The site on this SnoaL-like domain-containing protein offers a binder few charges to pair with. It is built from a proline-rich turn, the face of a neighbouring helix and a hydrophobic C-terminal tail, so the chemical problem is how to cover largely nonpolar surface while satisfying the amides and backbone groups scattered across it.

Target sequence: MTSKTPAAEPNDLGKYFIERANAGDVDGLVALYEPDAVLAFPPGNLATGHAEIREVYEQFLAAAPVLTPGRQHPVLVSNDLALTASTLTTGEVAVEIARRQPDGTWLWTLDQPVLIP

Starting nanobody (VHH) sequence: EVQLVESGGGVVQPGGSLRLSCAASGFTDDLREVYWYRQAAGIERELIASIWDDDFPFYVKSVKGRFTISRDNSENTMYLQMNSLRAEDTGLYYCAKPDPDNKNTVYNTADFLDYWGQGTLVTVSS

Modelled complex:
Amino acid sequence: MTSKTPAAEPNDLGKYFIERANAGDVDGLVALYEPDAVLAFPPGNLATGHAEIREVYEQFLAAAPVLTPGRQHPVLVSNDLALTASTLTTGEVAVEIARRQPDGTWLWTLDQPVLIP
Amino acid sequence: EVQLVESGGGVVQPGGSLRLSCAASGFTDDLREVYWYRQAAGIERELIASIWDDDFPFYVKSVKGRFTISRDNSENTMYLQMNSLRAEDTGLYYCAKPDPDNKNTVYNTADFLDYWGQGTLVTVSS
């Protein structure tokens, strides 16, 4: 089952990421990103666009991770861009830039989930 | 002295296999992250496989399903098993790792990798 619920607020993206990753929902994870978004994950790898992002998450979920919701930081918004950030329970800091879409929902356009290793 | 040493390269026919080794010495941290790059003549080094946080092996599309990272913790050595080799796999193969104390590095390029071996040559030809 694939969740496609759009993010009404920028921090909905991180919440849906945890839910969809734990559900094994690759399509739902890819749906969090703009079609030409850039994901820097794992460290050393740059995935551009949905096809490459899907490949990363297919491999990531094959390792059967169990993700615990981390602490989401307050969102910083300027115009149609939002900086979202979370500190994960394992200590990693994830940072993303989300962009407001024409329908008012949000998608990630840049994602660096291992900002501090 | 901190050192990474690759070995196991050689000449092999298409369809053949090789196992590369990346042996680490002198590090104060364990070999939990290793990055395998290859460099064909005239091309920038490209990431081909990695293991991050000891639990997440990753492979780029061109090698996925043919190459496998493994580790021998007792020997502080990481391996790259390369099967179904093709002519385009010819190149110099490097292992690399970051210095966990280096804070001024961009993670979306190879520049975050502080330690590199000297490389081992793989030639795939008839």
């Amino acid at each position: 089952m694939t969740s496609k619920t759009p993010a009404a607020e920028p921090n909905d993206l991180g919440k849906y990421f945890i839910e969809r990753a734990n559900a094994g929902d690759v399509d739902g994870l890819v749906a969090l990103y703009e079609p030409d978004a850039v994901l820097a994950f794992p460290p050393g790898n740059l995935a551009t666009g949905h096809a490459e992002i899907r490949e990363v998450y297919e491999q990531f979920l094959a390792a059967a991770p169990v993700l615990t919701p981390g602490r989401q930081h307050p969102v910083l918004v300027s115009n149609d861009l939002a900086l979202t950030a979370s500190t994960l329970t394992t200590g990693e800091v994830a940072v993303e830039i989300a962009r407001r879409q024409p329908d008012g929902t949000w998608l990630w356009t840049l994602d660096q989930p291992v900002l501090i290793p | 002295e901190v050192q990474l040493v690759e070995s196991g390269g050689g000449v092999v026919q298409p369809g053949g296999s090789l196992r590369l080794s990346c042996a680490a010495s002198g590090f104060t941290d364990d070999l939990r992250e290793v990055y395998w790059y290859r460099q064909a003549a005239g091309i920038e080094r490209e990431l081909i496989a990695s293991i991050w946080d000891d639990d997440f092996p990753f492979y780029v599309k061109s090698v996925k399903g043919r190459f496998t990272i493994s580790r021998d913790n007792s020997e502080n050595t990481m391996y790259l098993q390369m099967n179904s080799l093709r002519a385009e796999d010819t190149g110099l193969y490097y292992c690399a790792k970051p210095d966990p104390d280096n804070k001024n590095t961009v993670y979306n390029t190879a520049d975050f990798l502080d330690y590199w071996g000297q490389g081992t040559l793989v030639t795939v030809s008839s």

Numbering runs sequentially along each chain and follows no antibody scheme. All structures and binding outcomes here were predicted by computation, and none was measured in an experiment.

At the start, the binder's CDR2 lay against the target's turn (P42 to G44) and helix (E55 to F60). CDR1 also met the turn, while CDR3 reached both the turn and the tail, which ends at target P117.

## Variant 1: F58I

Isoleucine replaced binder F58, a CDR2 residue that packed against target P42, N45, V56 and Q59. Set against the starting design, the variant was predicted to underperform by a wide margin. It could not be placed reliably on the target. Isoleucine is also hydrophobic, which suggests that the shape of the ring mattered as well.

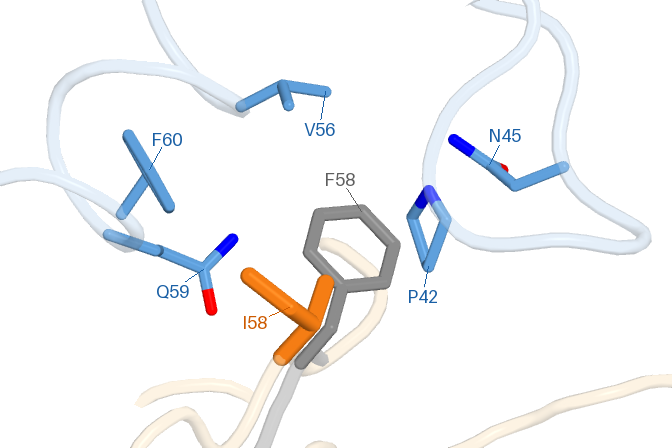
F58I beside target P42, N45, V56, Q59 and F60, with the old side chain gray, the new one orange and the target's residues blue. The close-ups each come from a single predicted structure, whose polar contacts are dashed; the text goes by what most predictions agree on, which may be fewer bonds.

## Variant 2: S50F

Binder S50 in CDR2, which only grazed target P42, became phenylalanine. In a word, predicted binding was worse, and greatly so. No dependable binding arrangement emerged, perhaps because there was no room for a ring so close to the target's turn.

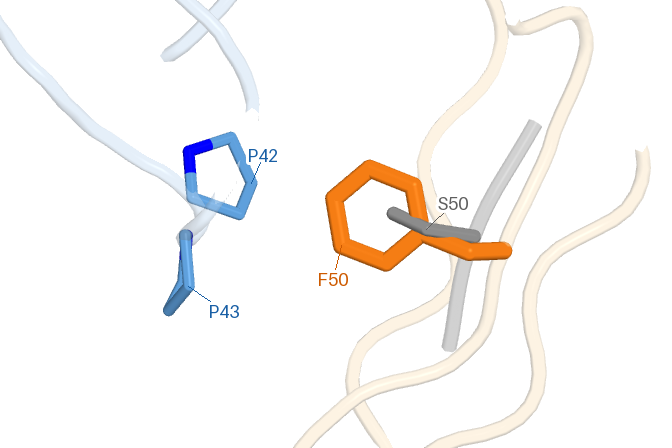
S50F beside target P42 and P43.

## Variant 3: T109G

Glycine replaced binder T109, a CDR3 residue with no consistent target contact. Bearing T109G, the binder was predicted to bind more strongly, and this became the best design so far. G109 only brushed target G44, too little to explain the gain. Glycine permits backbone angles that threonine resists, so it may have let the loop settle more comfortably.

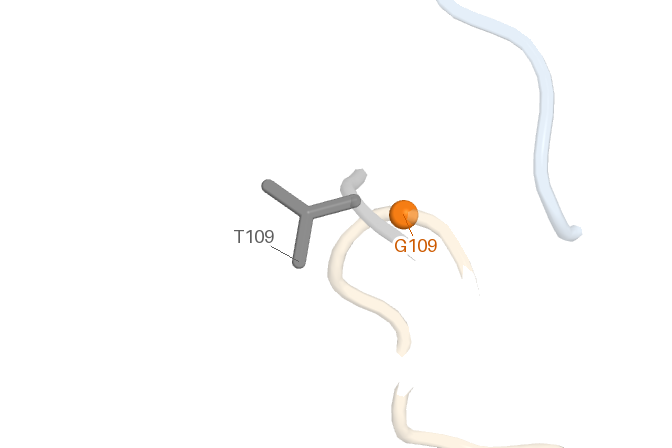
T109G, with no target residue near enough to be drawn.

## Variant 4: F56L

Binder F56 in CDR2 rested on target F41, P42, Q59 and F60, and was changed to leucine. With F56L, predicted binding weakened, so phenylalanine stayed. Leucine made only glancing contact with target A63, while binder W52 gained packing against target P42. The packing had been redistributed, but the contacts alone do not establish why that was unfavorable.

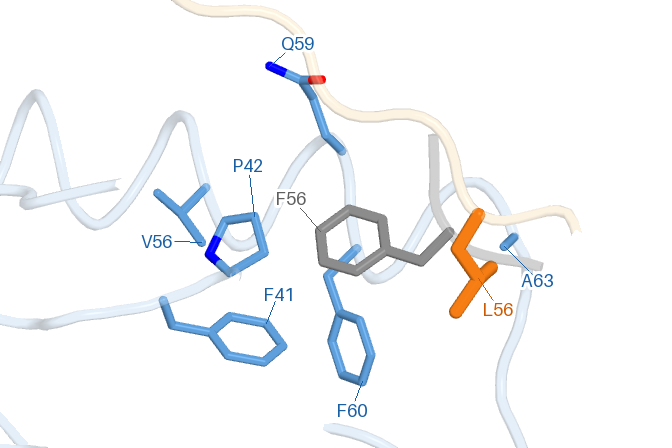
F56L among target F41, P42, Q59, F60 and A63.

## Variant 5: F58S

Serine replaced binder F58, whose ring lay against target P42, N45, V56 and Q59. What F58S did to predicted binding was weaken it severely. The complex had no trustworthy geometry, probably because a small polar side chain cannot fill the space between the target's turn and helix.

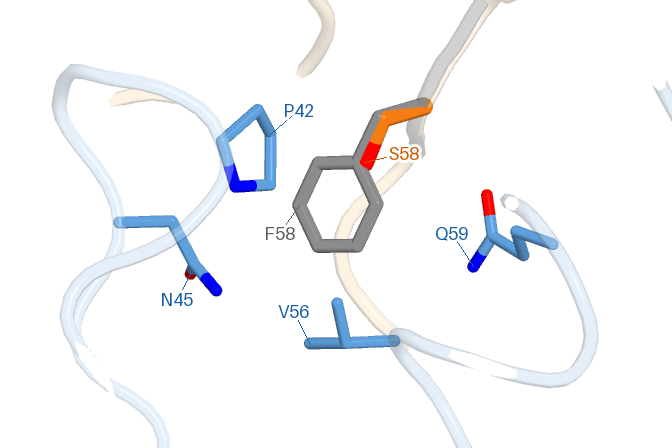
F58S laid onto the earlier design's pose, with target P42, N45, V56 and Q59.

## Variant 6: F56W

Binder F56, in contact with target F41, P42, Q59 and F60, was enlarged to tryptophan. Of the two, the best design so far and this variant, the stronger predicted binder was the former. Tryptophan kept those partners, added target A63 and formed a hydrogen bond to the backbone of target Q59. These added contacts do not explain the decline, though fitting the larger ring may have introduced strain.

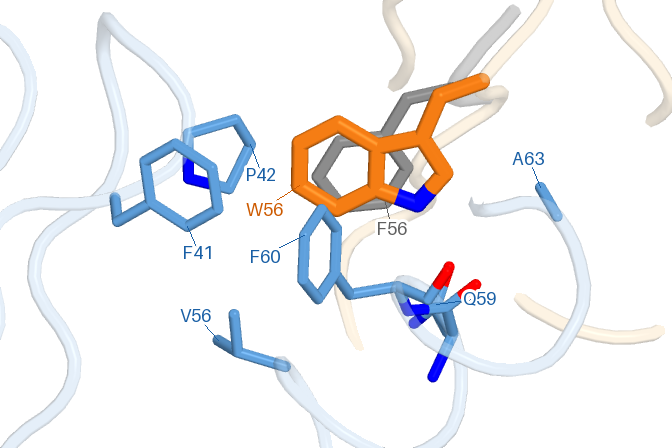
F56W among target F41, P42, Q59, F60 and A63.

## Variant 7: F58Y

Tyrosine added a hydroxyl to binder F58, the ring that met target P42, N45, V56 and Q59. The variant's predicted standing was far below that of the best design so far. Tyrosine touched the same residues, so the contacts give no explanation. Plausibly the hydroxyl crowded a snug site or was shielded from water without finding a partner.

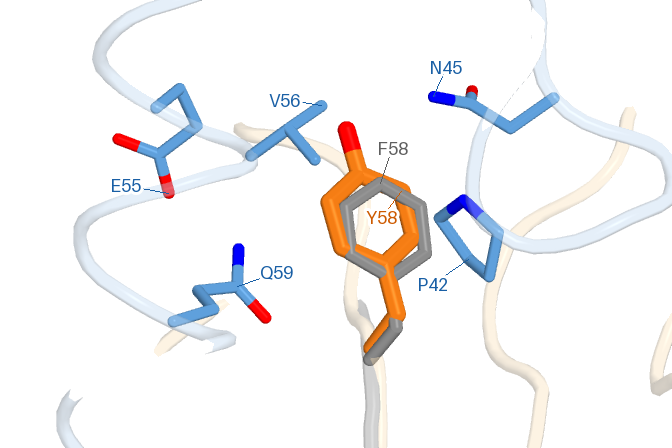
F58Y beside target P42, N45, E55, V56 and Q59.

## Variant 8: Y35R

Arginine replaced binder Y35, a CDR1 residue lying against target P43. The prediction can be summed up as much worse. Arginine hydrogen-bonded to the backbone of target P43 and leaned on G44. Binder Y107 shifted from target P43 and P117 to L46, and binder D53 was no longer near the like-charged target E92. Aromatic rings stack well on proline, and the new hydrogen bond apparently could not make up for the disturbed packing.

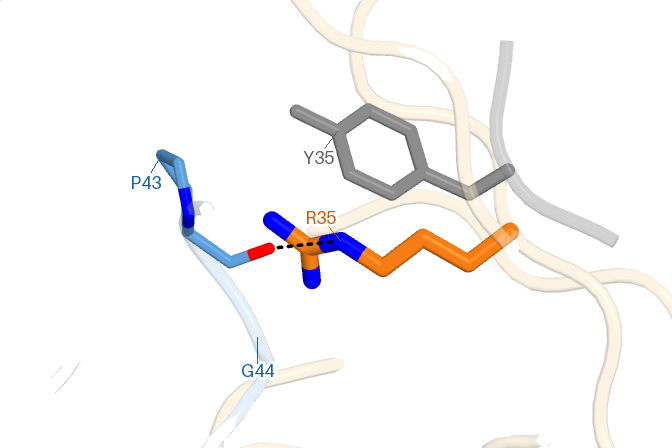
Y35R beside target P43 and G44.

## Variant 9: F56Y

Binder F56, which packed against target F41, P42, Q59 and F60, became tyrosine. Carrying this replacement, the binder was expected to bind far less strongly. The ring kept only target F60 among its old partners and now reached A63 and P65, while binder D53 was no longer close to target E92. The hydroxyl may have been unwelcome in the original nonpolar spot, forcing a bulky ring elsewhere.

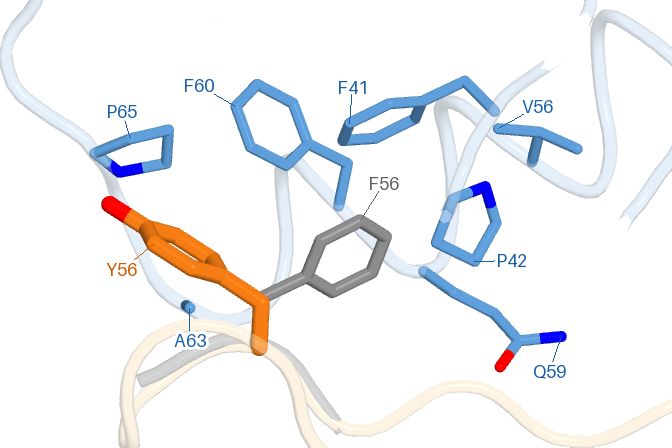
F56Y among target F41, P42, Q59, F60, A63 and P65.

## Variant 10: F56V

Valine replaced binder F56, removing the ring that touched target F41, P42, Q59 and F60. With F56V, predicted binding held roughly steady, and the replacement was not kept. Valine packed against target A63 alone. Binder W52 left target V114 and gained P42 and F60, and the like-charge approach of binder D53 to target E92 disappeared. W52 may have compensated by taking over part of the missing ring's surface, more fully than it did beside leucine.

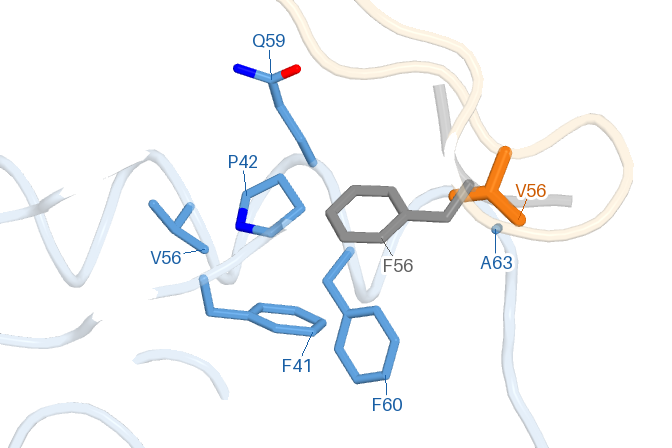
F56V among target F41, P42, Q59, F60 and A63.

## Variant 11: F58T

Binder F58, seated on target P42, N45, V56 and Q59, became threonine. The computed effect was to weaken binding greatly, and no convincing complex formed. Threonine is short and partly polar, and presumably could not reproduce the ring's broad contact.

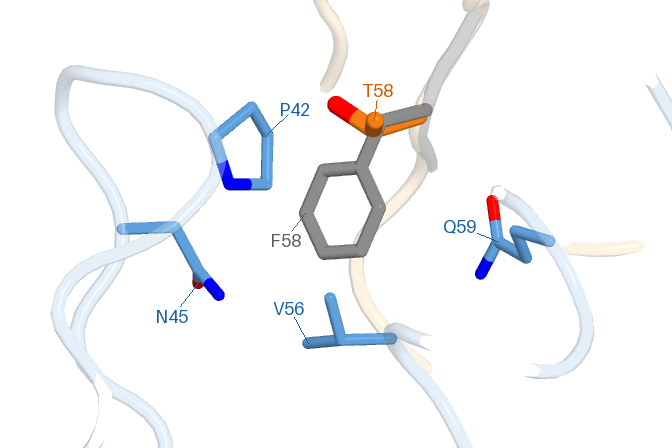
F58T laid onto the earlier design's pose, with target P42, N45, V56 and Q59.

## Variant 12: F112L

Leucine replaced binder F112, a CDR3 residue covering target P43 and G44. Between this variant and the best design so far, the prediction strongly favored the latter. Leucine merely skimmed target G44, and binder Y107 lost its contact with target P117. A flat ring probably suits the shallow proline-glycine surface better than a branched chain does, and may also support the rest of CDR3.

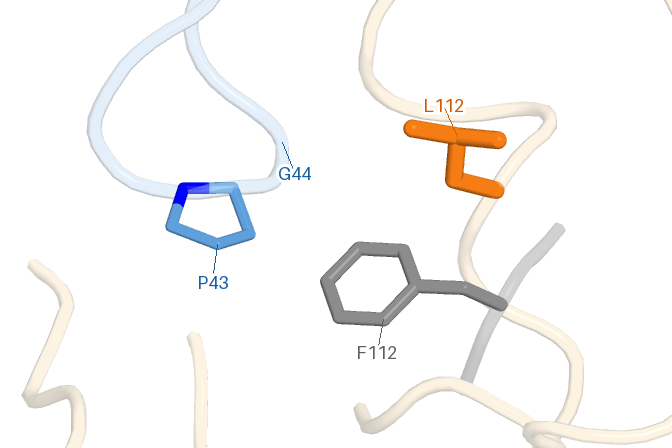
F112L beside target P43 and G44.

## Variant 13: Y35V

Binder Y35, which rested on target P43, was shortened to valine. In the prediction, the variant underperformed the best design so far. Valine still touched target P43, as now did binder E33, and binder Y37 and S50 hydrogen-bonded to the backbone of target G44 and P43, respectively. However, binder K64 lost its packing against target E55, as did binder Y107 against target P43 and P117. As with arginine, removing the ring seems to have unsettled the wider interface despite new hydrogen bonds.

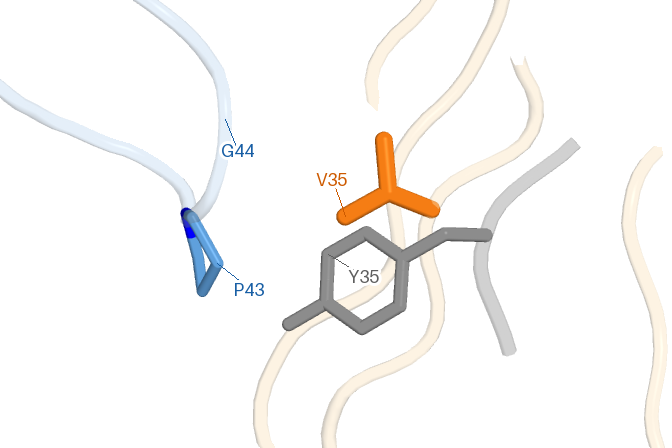
Y35V beside target P43 and G44.

## Variant 14: F58R

Arginine took the place of binder F58, next to target P42, N45, V56 and Q59. In brief, the computed outcome was far worse. The binder's placement became uncertain, likely because a flexible, charged side chain is costly to bury against proline and valine.

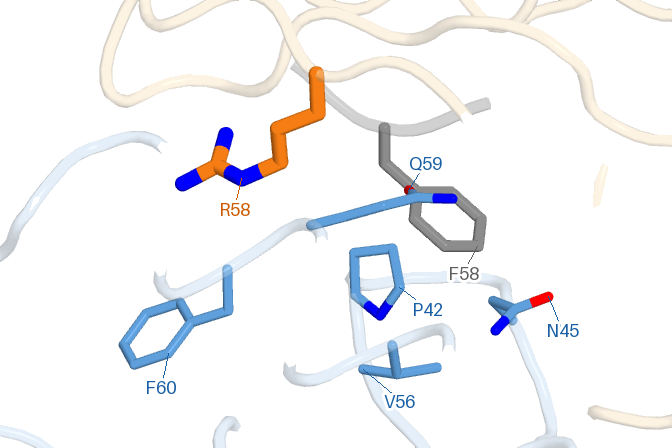
F58R beside target P42, N45, V56, Q59 and F60.

## Variant 15: Y107T

Binder Y107 in CDR3, then packed against target P43 and P117, became threonine. Bearing Y107T, the binder was predicted to hold the target more strongly, so the replacement joined T109G in the best design so far. Threonine made only faint contact with target G44, leaving the gain unexplained by contacts. A smaller side chain may have eased crowding between the target's turn and tail.

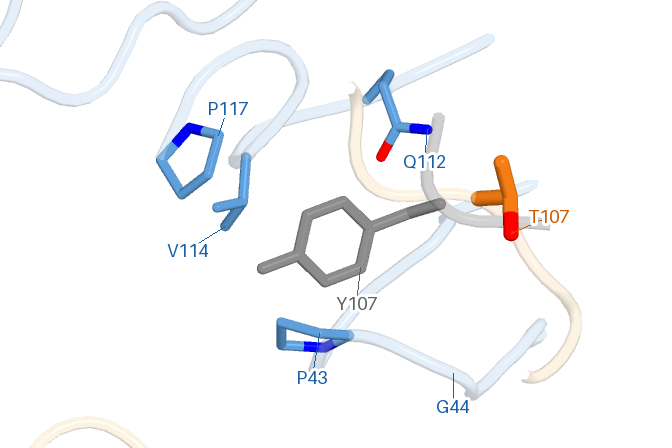
Y107T among target P43, G44, Q112, V114 and P117.

## Variant 16: T105A

Alanine replaced binder T105, a CDR3 residue that leaned on target L115. With T105A, modelled binding improved, and the replacement was carried forward. Alanine itself only grazed target L115, I116 and P117. Nearby, however, binder K103 hydrogen-bonded to the backbone of target P117, binder V106 packed against target L115, and binder T107 formed a backbone-to-backbone hydrogen bond with that leucine. Trimming the side chain probably let the loop lie closer along the tail.

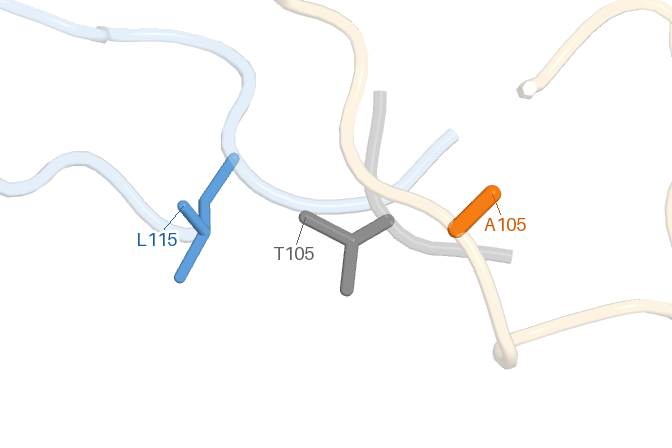
T105A beside target L115.

## Variant 17: F58Q

Binder F58, still against target P42, N45, V56 and Q59, became glutamine. What this did to predicted binding was weaken it sharply, and phenylalanine was retained. No reliable bound position was found, suggesting that a polar amide supplied neither the shape nor the nonpolar face of the ring.

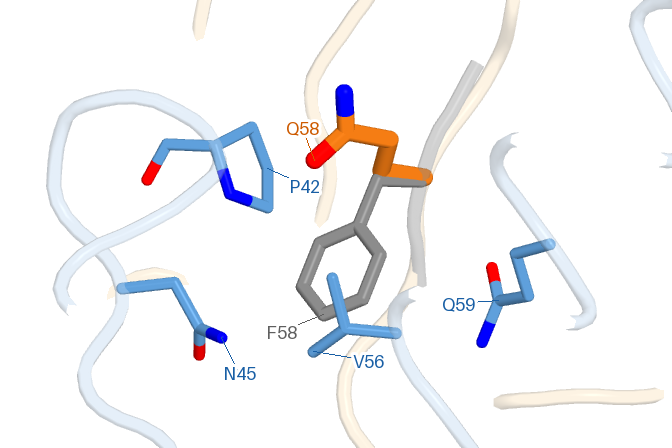
F58Q laid onto the earlier design's pose, with target P42, N45, V56 and Q59.

## What the target wants from a binder

The best design overall was variant 16, which combined T105A, Y107T and T109G. It was predicted to bind far better than the starting design, and its interface was modelled with confidence.

Final sequence: EVQLVESGGGVVQPGGSLRLSCAASGFTDDLREVYWYRQAAGIERELIASIWDDDFPFYVKSVKGRFTISRDNSENTMYLQMNSLRAEDTGLYYCAKPDPDNKNAVTNGADFLDYWGQGTLVTVSS

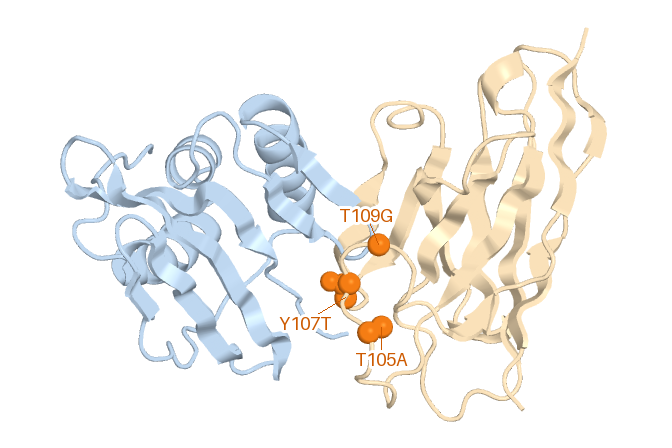
The whole final complex, with the target pale blue, the binder pale orange and the side chains that differ from the start as orange spheres.

The predictions favored aromatic faces around the target's proline-rich turn: binder F58 between turn and helix, Y35 on target P43, and binder F112 over target P43 and G44. Every replacement tried at binder position 58, even tyrosine, was far worse. Position 56 accepted phenylalanine or valine about equally, but did worse with leucine, tryptophan and especially tyrosine. Binder L47, W52 and Y59, and the salt bridge from binder K64 to target E55, also formed part of the interface, though none was tested by replacement.

In CDR3, the predictions favored smaller residues: alanine at 105, threonine at 107 and glycine at 109. In the final model this loop hydrogen-bonded to the target's backbone at G44, V114, L115 and P117, with binder T107 packed against target P43 and P117.

The predictions argued against a bulky ring at binder position 50, an added hydroxyl on the rings at 56 or 58, and removal of the rings at 35, 58 or 112. Extra contacts alone did not ensure better predicted binding. The favored design kept its rings on the target's turn and used compact side chains where CDR3 met the target's backbone.